# Reshaping a minibinder for a Pontibacillus competence protein

Target, a competence protein from Pontibacillus: MGEEIREDYIINANTMGVFSNLHPTRLSKILEPNRVIYCTKTPKQIISESCLTGGSTFVGRQLAMEKILQTKSKLPIPVNPSEGTFMFPTMSPRNMYCGWISFYHVKQYEENKGEGGSKVVFTDESIMDIATSGYSIKRQMQLTGLAIATFSRPLYLKS

Starting binder: GEEEIEARFFEAPRFWALLFRVGGKTFVLVFTNPRNLEEFKLFPYNGPPTDEEIRAILEVLEEFLRELGRSEETIRRVLEKVRRKLEESR

Co-folded model of the target and the binder:
Amino acid sequence: MGEEIREDYIINANTMGVFSNLHPTRLSKILEPNRVIYCTKTPKQIISESCLTGGSTFVGRQLAMEKILQTKSKLPIPVNPSEGTFMFPTMSPRNMYCGWISFYHVKQYEENKGEGGSKVVFTDESIMDIATSGYSIKRQMQLTGLAIATFSRPLYLKS
Amino acid sequence: GEEEIEARFFEAPRFWALLFRVGGKTFVLVFTNPRNLEEFKLFPYNGPPTDEEIRAILEVLEEFLRELGRSEETIRRVLEKVRRKLEESR
């Protein structure tokens, strides 16, 4: 189990999630399979810079998703659709504590009984408690599934 | 096939997805492991499928699996699991 500190981080196929970290200089905690990475940038900075590396702004992708999915709040962001990297927010992106979870890496999730929040099981079998409701995670998974479909191509099969 | 159906394919290194549009409805089938197509998530939109729509979806899915060169046993298992999930969405 490795931990490391970086000044920069670009979201990639191994990124399971990017979360706010309560530390004066390590502002983000990033989960990759069997690894924890800390970054001096905020989750918002990380996803914004990751979008720019892919050729367009976070806001531009957000606006596109808003129009395609016909909803304005808590939109998934296709950070790198060719690699299958679609991130959904844990809460309003305007909230400084908003984290980002990779659709691919969510293996399972379930709502905590009676206390709110949810457990997310990632592809490396690790479990994370988050404040996000099970309904909200389900909604984000469904919205992201539809977002993925936006980047599909016609399936031409020999009949 | 009697029902008109549109199918679309999304391909990434770690997962695939098929989109089916039929009867004014959309169904997204996400294969979370391309090496084991029995591992999938199904997302229905705009209502549950009819029996005819399920048959149309499974017919296209079967052709897709055959194009991939999957064994008859694998095709049968995937089709049955997807059929059950489509029926459960009703």

All structures and outcomes here are computed predictions, untested by experiment.

## The first strand and its neighbours

Round 1. Binder A12 grazes target S82–G84, R14 touches target A13, N14 and Y104, and F43 rests against target F103, M141 and Q142. Would binding be better or worse after A12→F, R14→G and F43→A?

Prediction: Far worse. No reliable binding arrangement emerges, perhaps because two large contacting side chains vanish together. The start remains the running best, which only an improvement replaces.

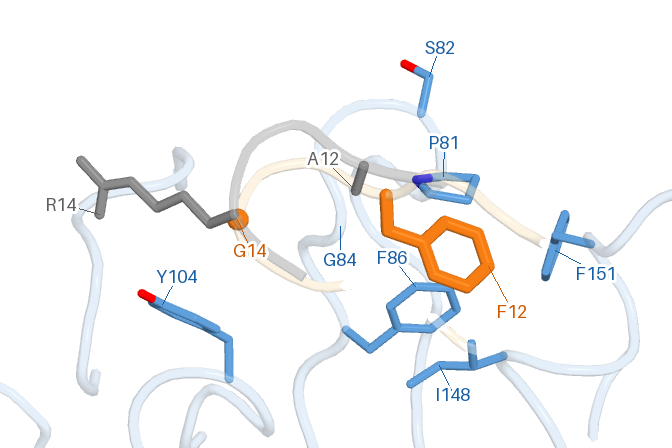
A12→F and R14→G overlaid on the starting pose near target F86, Y104 and I148, with old side chains gray, new ones orange and target residues blue. Throughout, dashed lines are the polar contacts of just the one model drawn; the description keeps to bonds found in a majority of the models.

Round 2. Binder A7 pairs backbones with target L155, while Y45 hydrogen-bonds to target Q142 and L146. Do A7→W and Y45→M make the binder less sticky?

Prediction: Yes, much less sticky. Methionine keeps the packing but loses those hydrogen bonds. Binder positions 7 and 9 lose their backbone pairing, suggesting that bulky tryptophan disturbs the strand.

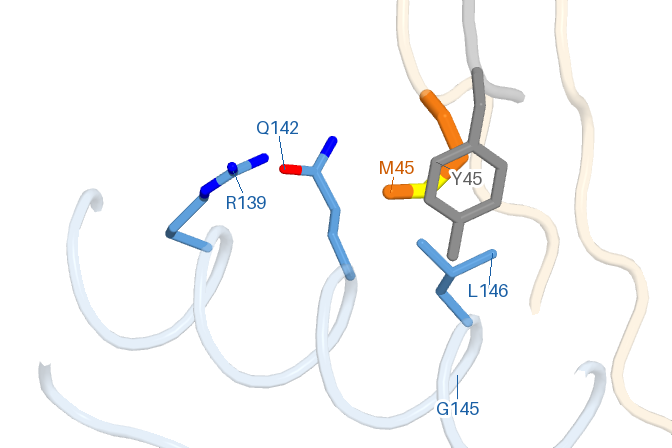
Y45→M beside target Q142 and L146.

Round 3. Binder A12 only skims the target, and V30 touches target F103. Would ordering A12→Y with V30→I give a better binder?

Prediction: Yes, a better one, and the new running best. The binder shifts, settling Y12 among target G84, F86, I148 and S152, with hydrogen bonds to the last two. I30 also reaches target I148, so either substitution may help by filling space.

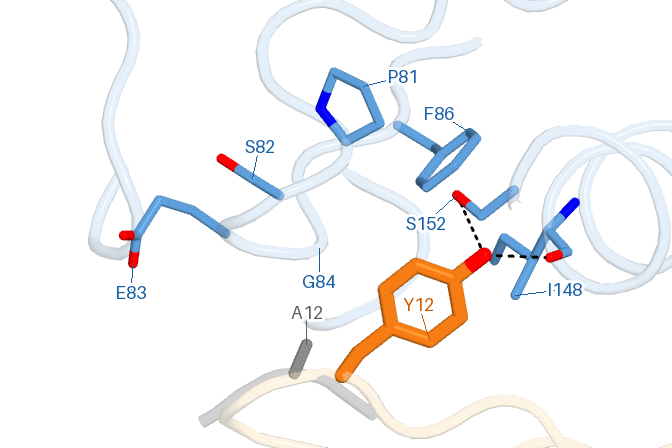
A12→Y among target G84, F86, I148 and S152.

Round 4. Binder F9 pairs with and leans on target L155, while A17 brushes target I148. Do F9→L and A17→S make a better binder?

Prediction: No, a far worse one. L9 adds backbone pairing with target Y156, and S17 makes little contact. The contacts offer no clear explanation, though polar serine may suit its nonpolar neighbours poorly.

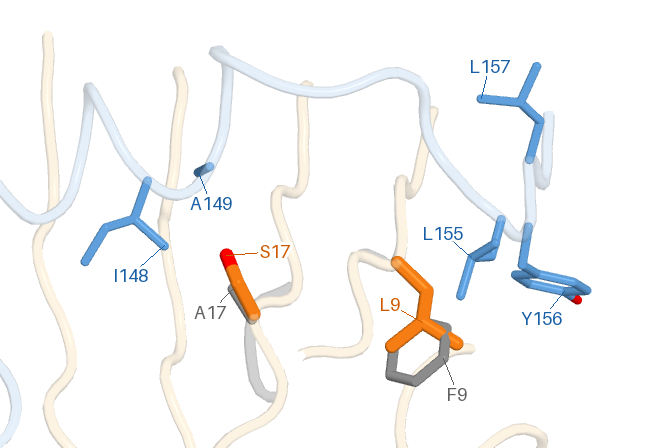
F9→L and A17→S near target I148, A149, L155 and Y156.

Round 5. Binder I5 grazes target K158, F9 meets target L155, and F15 touches target G84, Y104 and I148. Are I5→V, F9→L and F15→M together favourable or unfavourable for binding?

Prediction: Favourable, and all three are kept. L9 adds contact with target L157, and M15 with target F103. Flexible methionine may fit better than a ring, though its contribution is not isolated.

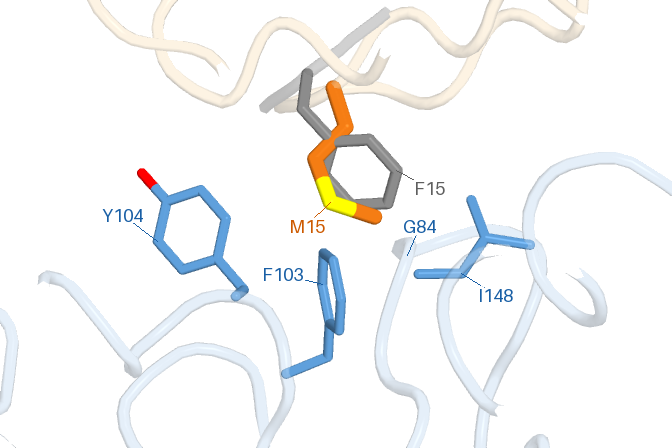
F15→M beside target G84, F103, Y104 and I148.

## The loop after the first strand

Round 6. Binder P13 rests on target S82 and E83, while E2 has no lasting contact. Does binding survive E2→S and P13→A intact?

Prediction: No, it weakens. The alanine gains a backbone hydrogen bond to target S82, but binder A7 loses target L157. Proline's stiffness may matter more than the extra bond.

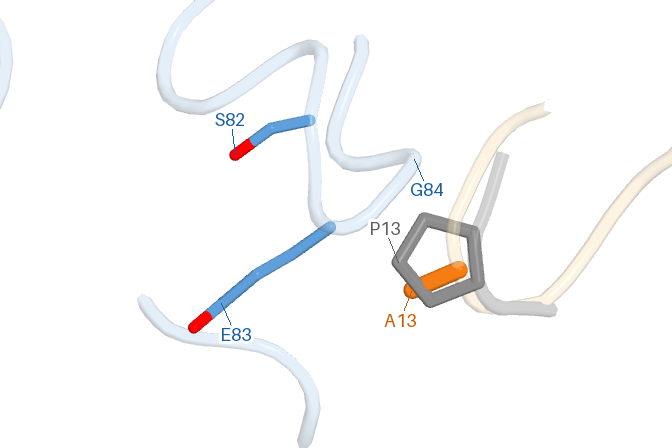
P13→A beside target S82 and E83.

Round 7. Next to binder P13, R14 touches target Y104 and hydrogen-bonds to target A13. Would binding be better or worse after P13→A and R14→K?

Prediction: Far worse. The alanine again bonds to target S82, but lysine keeps only target Y104, plausibly because it lacks arginine's reach and broad hydrogen-bonding head.

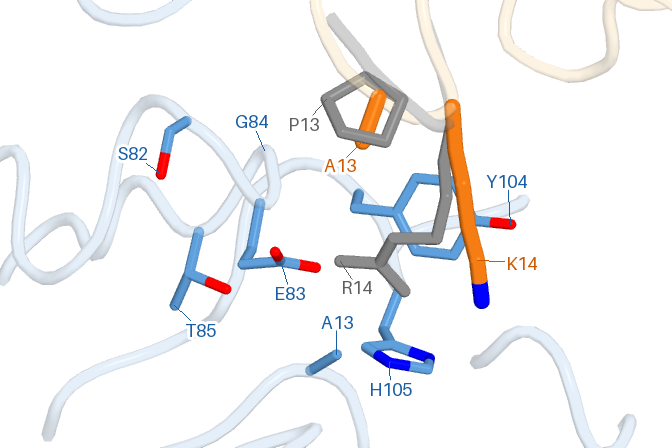
P13→A and R14→K near target A13, S82 and Y104.

Round 8. Binder S89 has no regular partner, whereas P13 meets target S82 and E83. With P13→A and S89→E, is the binder less sticky?

Prediction: Yes, less sticky. The bond to target S82 returns, while binder Y12 loses target G84. Three setbacks sharing P13→A suggest that proline holds this loop in a useful shape.

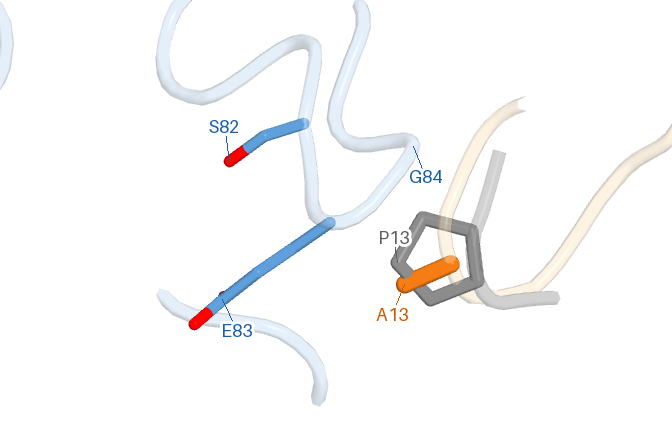
P13→A alongside target S82, E83 and G84.

## The aromatic contacts and the flanking helix

Round 9. Binder F10 covers target A149, T150 and S152–P154, and Y45 bonds to target Q142 and L146. Would ordering F10→G with Y45→F give a better binder?

Prediction: No, a worse one. Glycine merely grazes target F151 and S152, while F45 packs without hydrogen bonds. Losing the ring at position 10 seems the likelier cost.

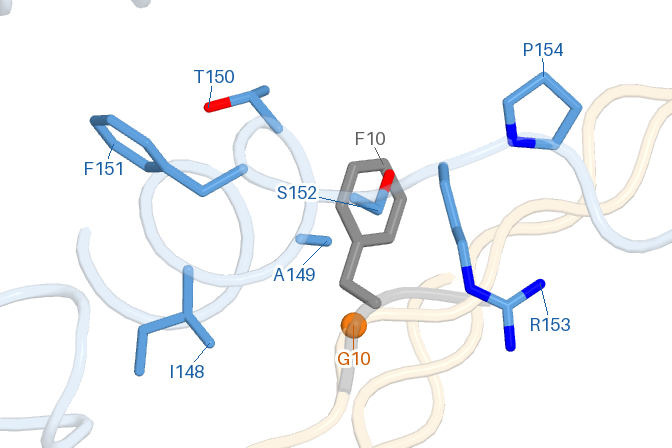
F10→G near target A149, T150 and S152–P154.

Round 10. Neither P34 nor E67 of the running best touches the target consistently. Do P34→K and E67→R make a better binder?

Prediction: Yes, and both are carried forward. K34 finds no partner and R67 only brushes target Y156, but binder L9 gains backbone pairing and packing with that tyrosine. The benefit may be indirect.

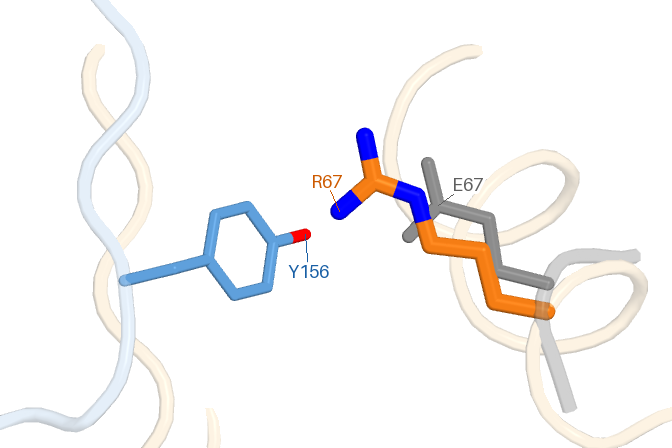
E67→R beside target Y156.

Round 11. Binder F10 lies around target S152, while Y12 fills the pocket of target P81, G84, F86 and I148. Are F10→Y and Y12→A together favourable or unfavourable?

Prediction: Neither; they look neutral and are not kept. Y10 moves into the vacated pocket, touching target F86 and I148 and bonding to the backbone of target P81 and G84. One tyrosine apparently stands in for the other.

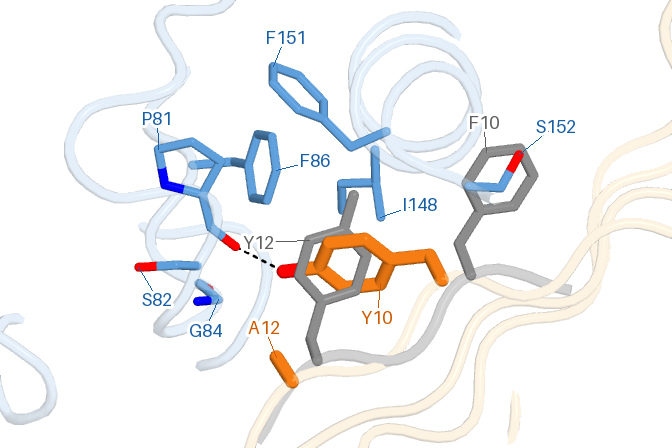
F10→Y and Y12→A among target P81, G84, F86 and I148.

Round 12. Binder F10 again lies around target S152, and F43 touches target F103, M141, Q142 and G145. Does binding survive F10→Y and F43→M intact?

Prediction: No, it weakens. Y10 gains a hydrogen bond to target A149, but M43 misses target M141, and binder Y12 loses its bond to target S152. Methionine may cover this patch less well than a ring.

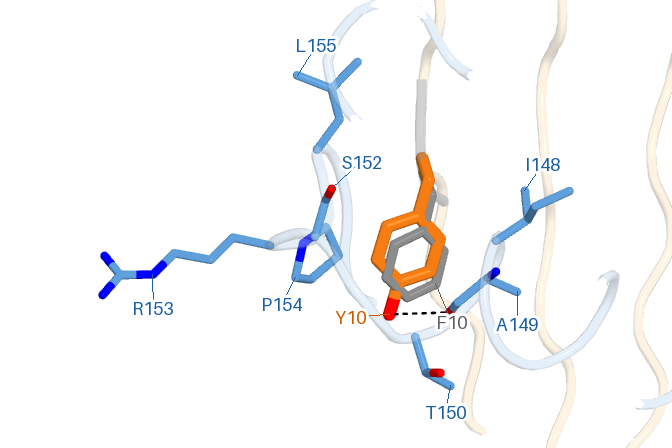
F10→Y beside target A149, T150 and S152–P154.

Round 13. Binder R8 leans on target L157, and Y45 bonds to target Q142 and L146. Would binding be better or worse after R8→A and Y45→F?

Prediction: Neither, it should be similar, so the running best stands. A8 makes only glancing contact, while F45 keeps the ring's packing. The arginine side chain and tyrosine hydroxyl both look dispensable.

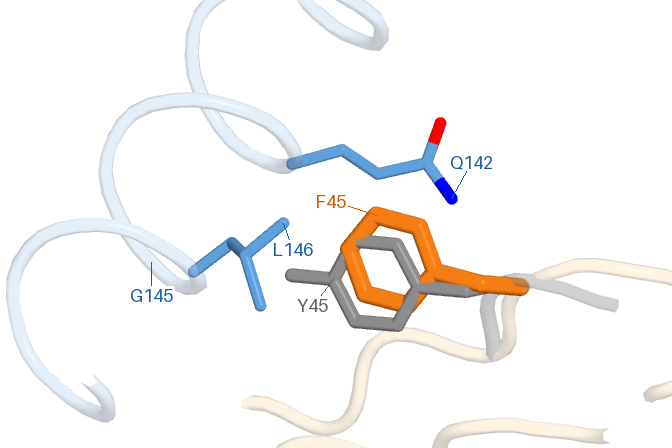
Y45→F beside target Q142, G145 and L146.

## The fourth and first strands

Round 14. Binder K41 touches target F103, Y109 and M141 and hydrogen-bonds to the backbone of target V106 and K107. T32 grazes target F103 and Y104, and R67 target Y156. Do T32→S, K41→L and R67→Y make the binder less sticky?

Prediction: Yes, far less sticky. L41 retains only target F103, while S32 and Y67 contribute little or no contact. Leucine cannot replace lysine's hydrogen-bonding tip, a likely part of the loss.

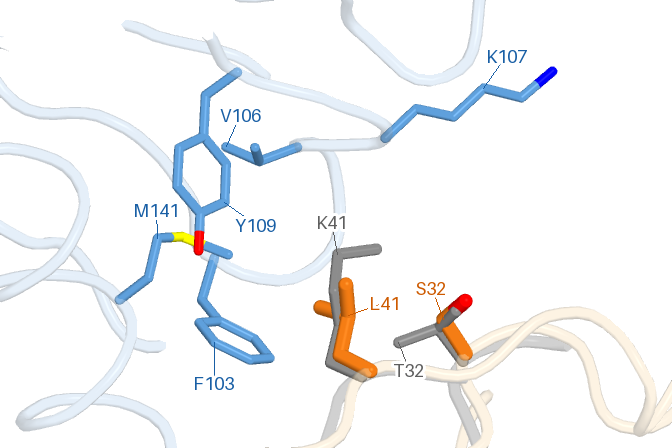
K41→L and T32→S near target F103, V106, K107 and Y109.

Round 15. Binder L9 pairs with target L155 and Y156, and Y12 occupies the pocket by target F86. Would ordering L9→V with Y12→L give a better binder?

Prediction: No, a much worse one. V9 loses target Y156, and L12 keeps only target G84. With no replacement tyrosine this time, the pocket is probably underfilled.

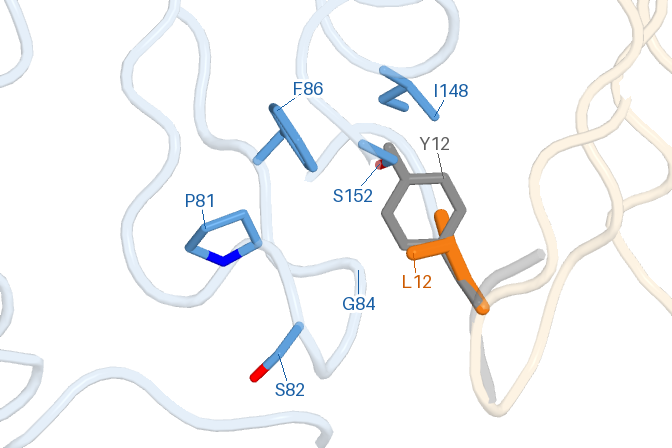
Y12→L among target G84, F86, I148 and S152.

Round 16. Binder L9 pairs with and rests on target Y156, while E11 touches target L155. Do L9→M and E11→F make a better binder?

Prediction: No, a worse one. Both new residues meet target L155, but M9 loses target Y156 and binder E63 loses its salt bridge to target K158. The strands may align less well.

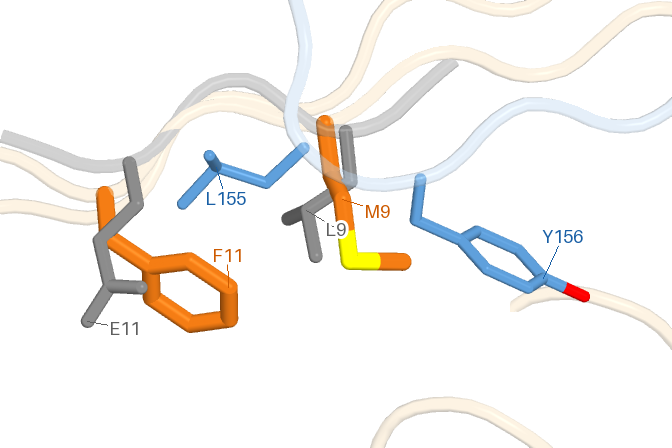
L9→M and E11→F beside target L155 and Y156.

## The whole interface

The overall best comes from round 10 and is predicted to bind far better than the start. It carries I5→V, F9→L, A12→Y, F15→M, V30→I, P34→K and E67→R.

Final binder: GEEEVEARLFEYPRMWALLFRVGGKTFVLIFTNKRNLEEFKLFPYNGPPTDEEIRAILEVLEEFLRRLGRSEETIRRVLEKVRRKLEESR

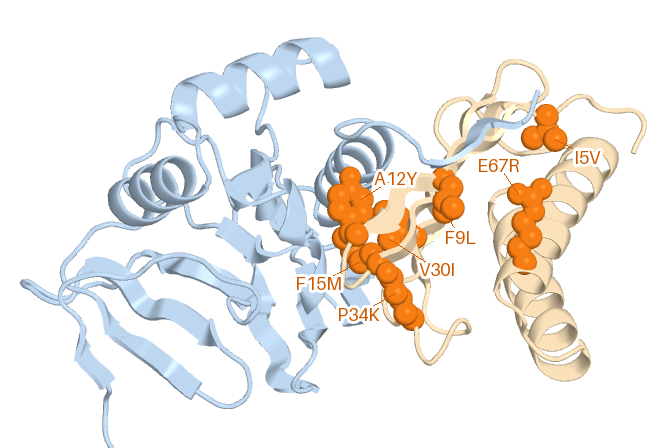
The final complex, with the target pale blue, the binder pale orange and substituted side chains as orange spheres.

The predictions favour a binder strand paired with target L155–K158, with leucine at position 9, and a tyrosine in the pocket by target F86 and I148, supplied from position 12 or alternatively 10. They also favour aromatic rings at binder positions 10, 43 and 45, nonpolar side chains at 15, 17 and 30, proline at 13, and the long hydrogen-bond donors R14 and K41.

Because substitutions came in groups, individual preferences remain inferences. Still, the predictions argue against underfilling the pocket, loosening the proline loop, crowding binder position 7, or removing those rings and donors.